Changing a nanobody at its interface with HypA

The nanobody studied here covers a mostly helical surface of the hydrogenase maturation factor HypA from an Archaeoglobi archaeon, where aromatic and small side chains lie beside polar and charged ones. Structures are predicted and the effect of each change is inferred from those predictions, so nothing here is measured.

Target sequence: MHEYSVAYQIYETLKNVISEREDVKRVRKVSLEIGELTMINPEQLEFCFRAIISDDELMSSAELEIEMKKAEVECGRCGRIDEPIMGIFICPKCGGTLKISGGRDLIIKSVDLEVES

Starting nanobody: QVQLVQSGGGLVQAGGSLRLSCAASVRLSSILGVGWYRQAPGKQRELVADITRSGSTNYADSGKGRFTISRDNAKNTVYLQMNRLKPEDTAVYYCHALYHIDGFDSAWGQGTQVTVSS

Backbone model:
């Protein structure tokens, strides 16, 4: 469900970008960076994307490459927290409030195209 | 809304085979793709195989070489053939369909238990 909507948004973004060109033969690869706090399952996203693009003439053979990025988690008392984030983001060592940075974004890093002359 | 009805699970001895079925309430031509997932006790649900409307397939390493996903458009049914089953394959198996009929949506089958005894 969530991954399906995300995959469709990526697809529409890519269609808009390549529609500005008349020389694109096919899309070879799409590279994504996905933050862990997006709660996106990469295997699910890949399946959803493959399903959505399967009938698209330019994109049907595109490979999706996903890199998952961790959030940086810090407690004001305990310093960096390397344990998995649980529940409402309370420090597992002291119960204090966690500061969380990064890990919330989905970024299309690159789109690799095959073009005609 | 698309409905998916599963069948074909059960108890089997290690080394045996089962075929899971996922029958759709719409023609498969209306479905962009179907994935088979499994969830063992205490584990996260994982994708094991998928097939797109164009017929492209993908397999997770856990079942590659042993599992085959296929479809029969006349019966509106997607199958997962599971051969050389191991106790580690014990899980509830779910089919999941992605479709774009009146907007984006998906549907899950009801789940079927597969139990592989040693």
């Amino acid at each position: 469900m969530h991954e399906y909507s995300v995959a469709y948004q990526i697809y529409e973004t890519l269609k808009n970008v390549i529609s500005e060109r008349e020389d694109v033969k096919r899309v070879r690869k799409v590279s994504l960076e996905i933050g862990e706090l997006t709660m996106i399952n990469p295997e699910q996203l890949e399946f959803c994307f493959r399903a959505i693009i399967s009938d698209d003439e330019l994109m049907s053979s595109a490979e999706l490459e996903i890199e998952m990025k961790k959030a940086e988690v810090e407690c004001g008392r305990c310093g960096r927290i390397d344990e998995p984030i649980m529940g409402i983001f309370i420090c597992p060592k002291c119960g204090g409030t966690l500061k969380i940075s990064g890990g919330r974004d989905l970024i299309i890093k690159s789109v690799d195209l095959e073009v005609e002359s | 809304q698309v409905q998916l009805v599963q069948s074909g699970g059960g108890l089997v001895q290690a080394g045996g085979s089962l075929r899971l079925s996922c029958a759709a309430s719409v023609r498969l031509s209306s479905i962009l793709g179907v994935g088979w997932y499994r969830q063992a006790p205490g584990k996260q649900r994982e994708l094991v195989a998928d097939i797109t409307r164009s017929g492209s397939t993908n397999y997770a390493d856990s079942g590659k070489g042993r599992f085959t996903i296929s479809r029969d458009n006349a019966k509106n049914t997607v199958y997962l053939q599971m051969n050389r089953l191991k106790p580690e394959d014990t899980a509830v198996y779910y089919c999941h369909a992605l479709y774009h009929i009146d907007g984006f949506d998906s549907a899950w089958g009801q789940g079927t238990q597969v139990t592989v005894s040693s």

Numbering runs sequentially along each chain, not by an antibody scheme. Initially, the nanobody's CDR1 loop meets HypA Ala51, CDR2 reaches Phe47, Arg50 and Asp55, CDR3 covers Tyr4, Tyr8, Phe47 and Cys48, and the framework meets Gln44 and Phe47. All changes are in the nanobody, and each mutant is compared with the parent sequence, the best design so far.

The first mutant combines p.Leu32Val in CDR1 and p.Arg53Lys in CDR2. Leu32 rests on HypA Ala51, while Arg53 forms a salt bridge with HypA Asp55. It scores far below the parent sequence and has no reliable binding pose. Both replacements preserve chemical character but are shorter, so reach may matter.

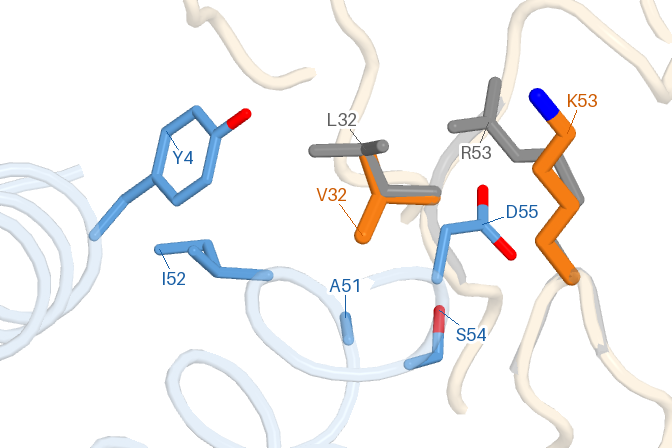
Overlaid on the parent's pose, p.Leu32Val and p.Arg53Lys appear near HypA Ala51 and Asp55, with old side chains gray, new ones orange and target residues blue. These views use one predicted model apiece and draw its polar contacts as dashes; some don't hold up in repeat predictions, and the text doesn't count them.

Next, p.Leu32Gly removes the side chain on HypA Ala51, and p.Tyr99Phe alters a CDR3 residue whose backbone hydrogen-bonds to HypA Tyr4. The pair is predicted to be strongly deleterious, with uncertain docking. Phenylalanine keeps the same backbone, making lost packing at 32 a plausible cause.

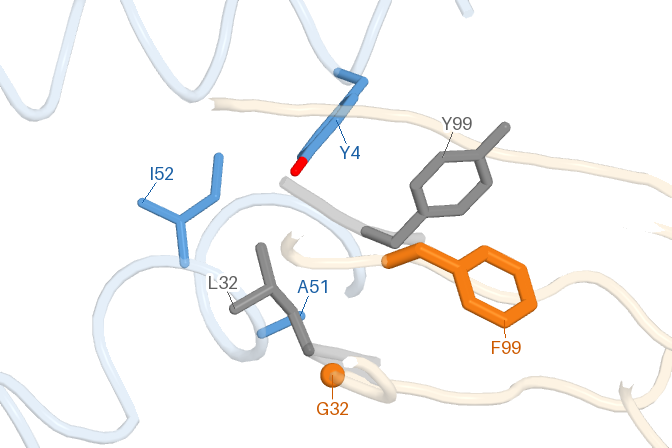
Overlay of p.Leu32Gly and p.Tyr99Phe near HypA Tyr4 and Ala51.

In p.Val34Arg with p.Asp50Glu, CDR1's Val34 only grazes HypA Phe47, whereas CDR2's Asp50 lies against that ring and pairs with HypA Arg50. The mutant falls far below its parent and cannot be placed reliably. Arginine may crowd the site, or the longer acid may misalign the salt bridge.

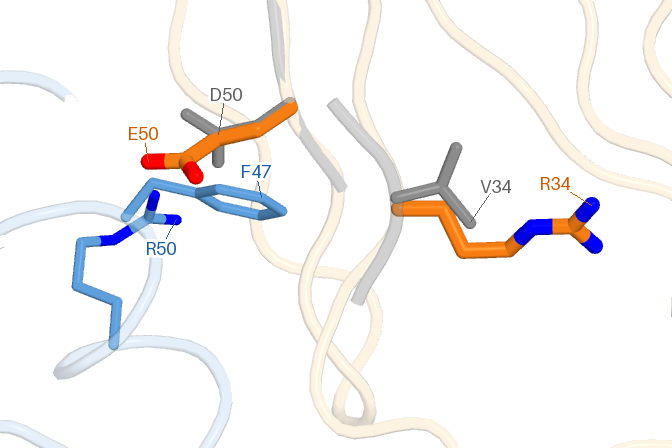
Overlay of p.Val34Arg and p.Asp50Glu near HypA Phe47 and Arg50.

The changes p.Gly33Thr and p.Leu98Val involve a CDR1 glycine skimming HypA Phe47 and Ala51, and a CDR3 leucine nestled among HypA Tyr4, Phe47 and Cys48. Together they are predicted to be highly deleterious. No dependable pose emerges, and this mutant alone cannot separate added bulk at 33 from lost bulk at 98.

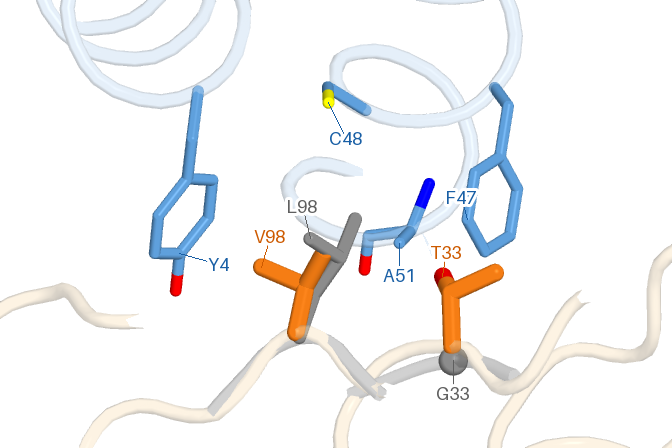
Overlay of p.Gly33Thr and p.Leu98Val near HypA Tyr4, Phe47 and Ala51.

Within CDR2, p.Ser56Thr and p.Thr57Ser replace a serine hydrogen-bonded to HypA Arg50 and a threonine just brushing it. The prediction is neutral, and the parent sequence stays. Neither new residue holds a steady contact, and nanobody Leu47 leaves HypA Phe47. However, nanobody Ser54 now meets HypA Ser54 and nanobody Asn58 meets HypA Arg50, perhaps compensating.

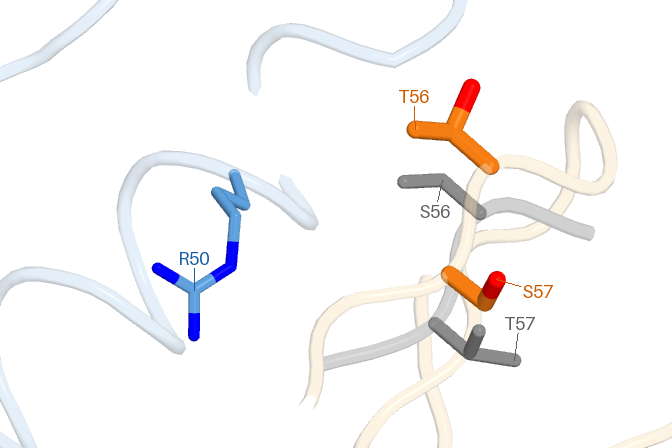
Close-up of p.Ser56Thr and p.Thr57Ser with HypA Arg50.

Another mutant carries p.Ser54Val in CDR2 and p.Asp105Leu in CDR3, where the old residues lightly touch HypA Ser54 and Tyr4, respectively. It scores below the parent sequence, without a clear pose. Greasy side chains may be ill suited to these peripheral positions.

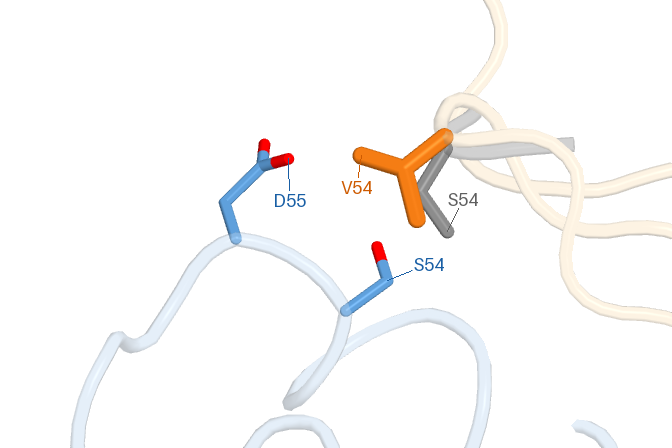
Close-up of p.Ser54Val with HypA Ser54 and Asp55.

With p.Ser54Leu and p.Tyr99Trp, larger residues replace the serine bordering HypA Ser54 and the tyrosine whose backbone bonds to HypA Tyr4. The predicted effect is strongly deleterious, and placement is unreliable. Leucine may suit that polar edge poorly, or tryptophan may disturb CDR3.

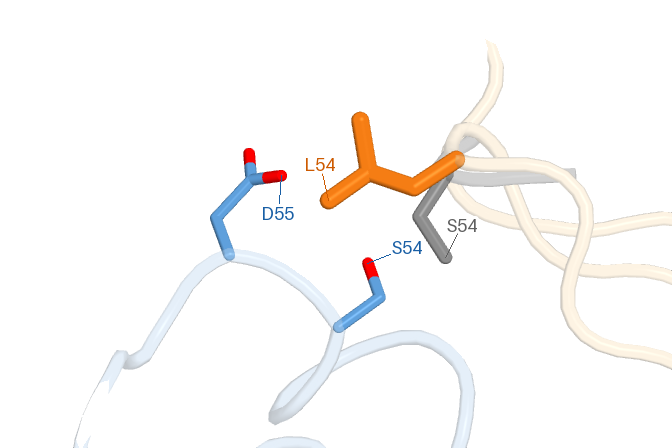
Close-up of p.Ser54Leu with HypA Ser54 and Asp55.

The pair p.Leu32Met and p.Asn58Asp alters the leucine on HypA Ala51 and a CDR2 asparagine at the fringe of HypA Arg50. This mutant scores below its parent and lacks a trustworthy pose. An acid near arginine looks attractive, but any benefit may be outweighed by losing leucine's branched shape.

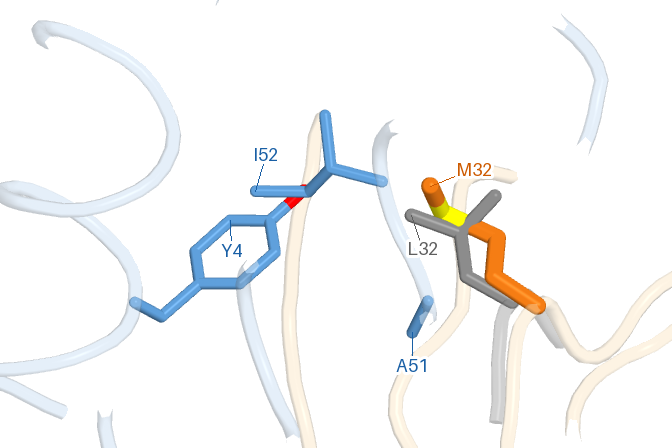
Close-up of p.Leu32Met with HypA Tyr4, Ala51 and Ile52.

Combining p.Leu32Gly with p.Asp50Tyr changes the residue against HypA Ala51 and the acid that engages HypA Phe47 and Arg50. The result is far below the parent sequence, with docking unresolved. Glycine offers little packing and tyrosine cannot form the salt bridge, so either could be responsible.

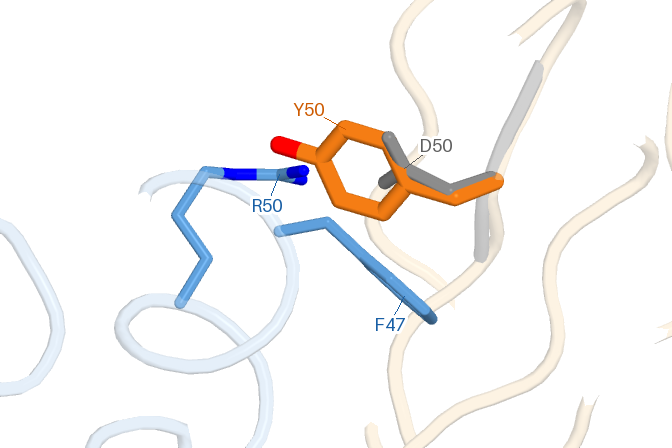
Overlay of p.Asp50Tyr near HypA Phe47 and Arg50.

In the mutant with p.Gly33Ile and p.Ser54Pro, the original glycine sits close to HypA Phe47 and Ala51, and the serine grazes HypA Ser54. These changes are predicted to be strongly deleterious and give no settled pose. Isoleucine may lack room, while proline could distort CDR2.

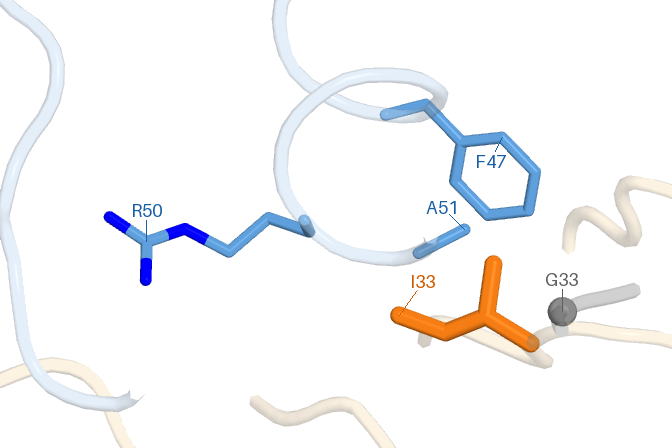
Close-up of p.Gly33Ile with HypA Phe47, Arg50 and Ala51.

Both p.Gly35Phe in CDR1 and p.Ile51Met in CDR2 replace residues in marginal contact with HypA Phe47. The mutant scores far below its parent. Its position is uncertain, but a new ring at 35 might occupy space that the target's ring needs.

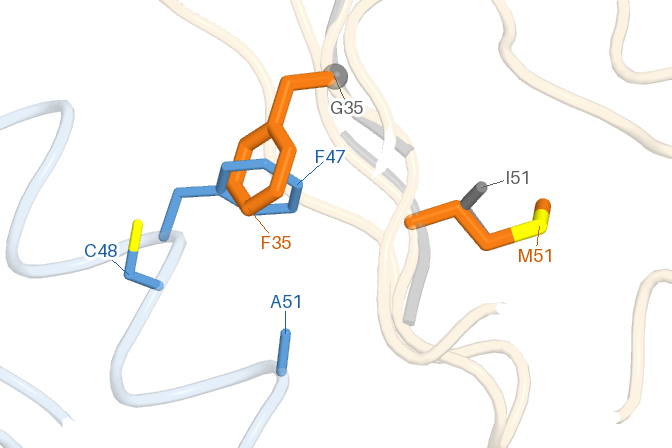
Overlay of p.Gly35Phe and p.Ile51Met near HypA Phe47, Cys48 and Ala51.

In CDR3, p.Leu98Ala shrinks the residue among HypA Tyr4, Phe47 and Cys48, while p.Phe104Trp enlarges the ring against HypA Tyr4 and Tyr8. A strongly deleterious effect is predicted, with no reliable pose. Alanine may leave a cavity, and tryptophan may fit badly beside the tyrosines.

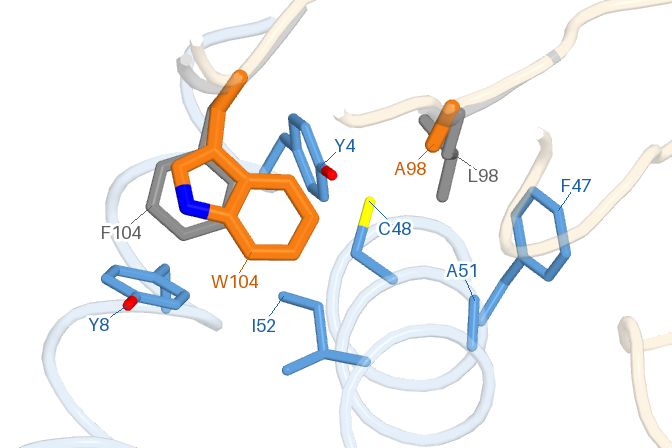
Overlay of p.Leu98Ala and p.Phe104Trp near HypA Tyr4, Tyr8 and Phe47.

The next changes are p.Thr52Leu in CDR2, where threonine rests on HypA Arg50, and p.Ser106Glu in CDR3, where serine grazes HypA Met1. They are predicted to be beneficial, and this mutant becomes the parent sequence. Leu52 covers both Arg50 and Ala51 of the target. Glu106 hydrogen-bonds to the backbone of HypA Met1 and lies against Met1 and Tyr4.

The framework contacts shift too: nanobody Arg45 gains hydrogen bonds to HypA Asn41 and Gln44, and nanobody Leu47 trades packing against HypA Phe47 for a backbone hydrogen bond to Glu43. Leucine probably suits the nonpolar surface of the alanine and the arginine's stem, while glutamate reaches farther than serine. Neither change can be credited alone.

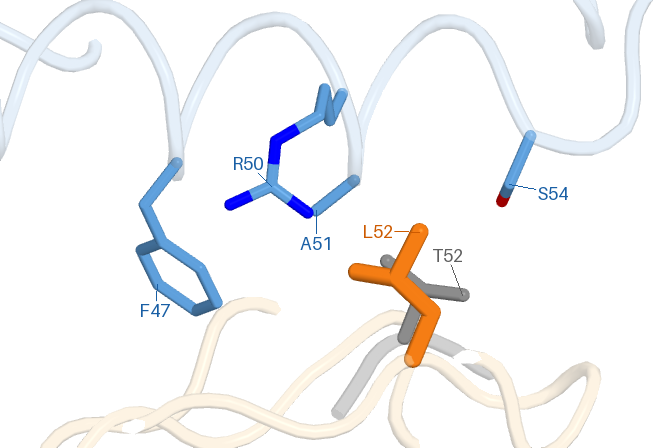
Close-up of p.Thr52Leu with HypA Phe47, Arg50 and Ala51.

On this background, p.Gly33Lys and p.Leu98Phe enlarge the glycine beside HypA Phe47 and Ala51 and the leucine now touching HypA Tyr4, Phe47, Cys48 and Ala51. The mutant scores far below the parent sequence and docks unreliably. Both positions face the same patch, so overcrowding is plausible.

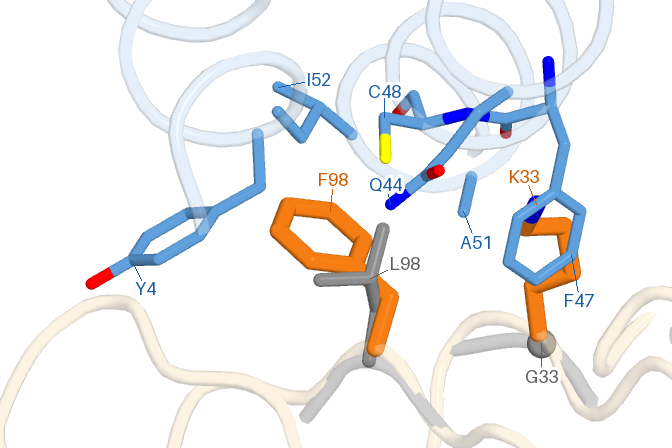
Overlay of p.Gly33Lys and p.Leu98Phe near HypA Tyr4, Phe47 and Ala51.

With p.Asp50Gln and p.Glu106Phe, the changes fall on the acid paired with HypA Arg50 and the acid bonded to HypA Met1. The prediction is strongly deleterious, and the pose is indeterminate. Glutamine lacks the charge for a salt bridge, and phenylalanine's ring cannot replace glutamate's hydrogen bond.

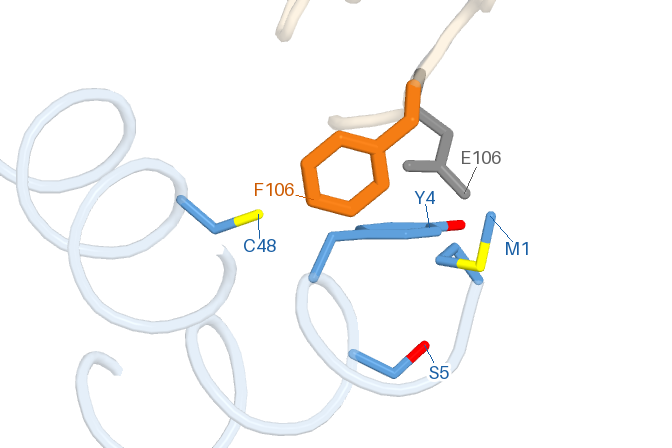
Overlay of p.Glu106Phe near HypA Met1 and Tyr4.

The combination of p.Asp50Phe and p.Leu52Gly replaces two residues contacting HypA Arg50, which also touch HypA Phe47 and Ala51, respectively. It lands far below its parent, without a dependable pose. The target's arginine would presumably lose both its countercharge and its nonpolar cover.

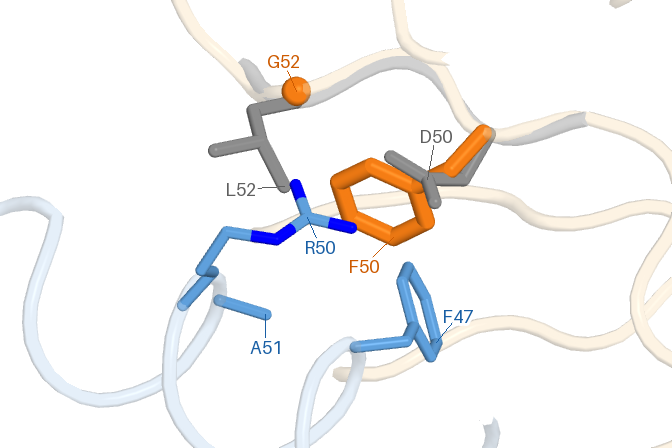
Overlay of p.Asp50Phe and p.Leu52Gly near HypA Phe47, Arg50 and Ala51.

In p.Gly33Ile with p.Leu52Phe, the glycine near HypA Phe47 and Ala51 and the leucine on HypA Arg50 and Ala51 both grow. This is predicted to be highly deleterious, leaving docking uncertain. Every replacement of Gly33 has accompanied a large drop, suggesting limited room, although none is tested alone.

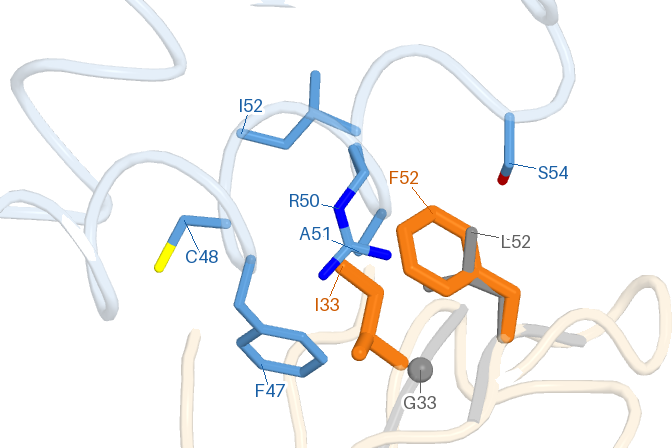
Overlay of p.Gly33Ile and p.Leu52Phe near HypA Phe47, Arg50 and Ala51.

The change p.Leu52Thr restores the starting residue where leucine covers HypA Arg50 and Ala51, and p.Asn58Ile replaces the asparagine brushing HypA Arg50. The mutant scores far below the parent sequence and has no clear pose. Reduced packing at 52 may contribute, as may the loss of a polar group at 58.

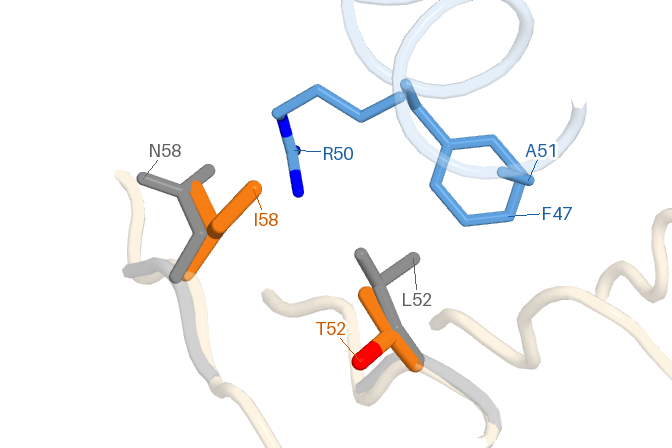
Overlay of p.Leu52Thr and p.Asn58Ile near HypA Phe47, Arg50 and Ala51.

Within CDR3, p.Leu98Val shortens the leucine against HypA Tyr4, Phe47, Cys48 and Ala51, and p.Asp102Glu lengthens an acid with no steady target contact. The pair is predicted to be beneficial and is carried forward. Val98 keeps the same partners, Glu102 still has none, and nanobody Phe104 gains packing against HypA Tyr11. A smaller residue at 98 may let the loop settle closer, though the contacts do not establish the cause. Valine's earlier poor showing may therefore reflect the accompanying p.Gly33Thr or the different background.

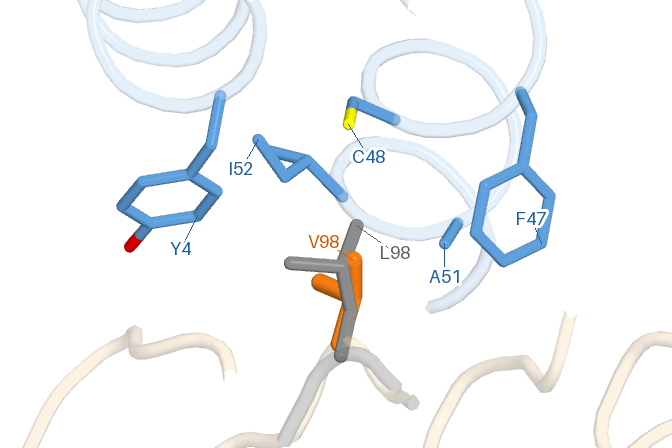
Close-up of p.Leu98Val with HypA Tyr4, Phe47, Cys48 and Ala51.

The best design overall carries p.Thr52Leu, p.Leu98Val, p.Asp102Glu and p.Ser106Glu. It scores far above the starting nanobody, although its predicted interface is only moderately confident.

Final nanobody: QVQLVQSGGGLVQAGGSLRLSCAASVRLSSILGVGWYRQAPGKQRELVADILRSGSTNYADSGKGRFTISRDNAKNTVYLQMNRLKPEDTAVYYCHAVYHIEGFDEAWGQGTQVTVSS

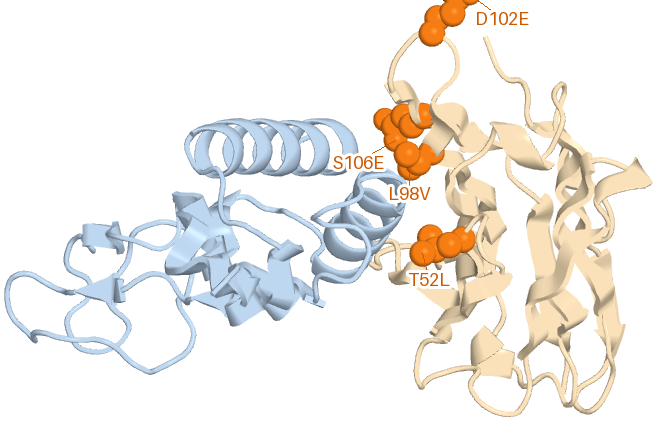
The final complex, with HypA pale blue, the nanobody pale orange and side chains that differ from the start as orange spheres.

For this target, the predictions favor closely fitted nonpolar packing with charges alongside. At nanobody position 98, they favor a compact branched residue against HypA Tyr4, Phe47, Cys48 and Ala51. They favor leucines at 32 and 52 around HypA Ala51, and phenylalanine at 104 against HypA Tyr8, Tyr11 and Ile52. Nanobody Asp50 and Arg53 supply salt bridges to HypA Arg50 and Asp55. Nanobody Glu106 ends up against HypA Tyr4, without its earlier bond to Met1, while the framework covers HypA Asn41, Glu43 and Gln44.

The predictions disfavor adding side chains at nanobody Gly33 and Gly35, replacing Asp50 or Leu32, putting alanine or phenylalanine at 98, and making position 54 nonpolar. Because every mutant carries paired changes, these preferences remain inferences about individual positions.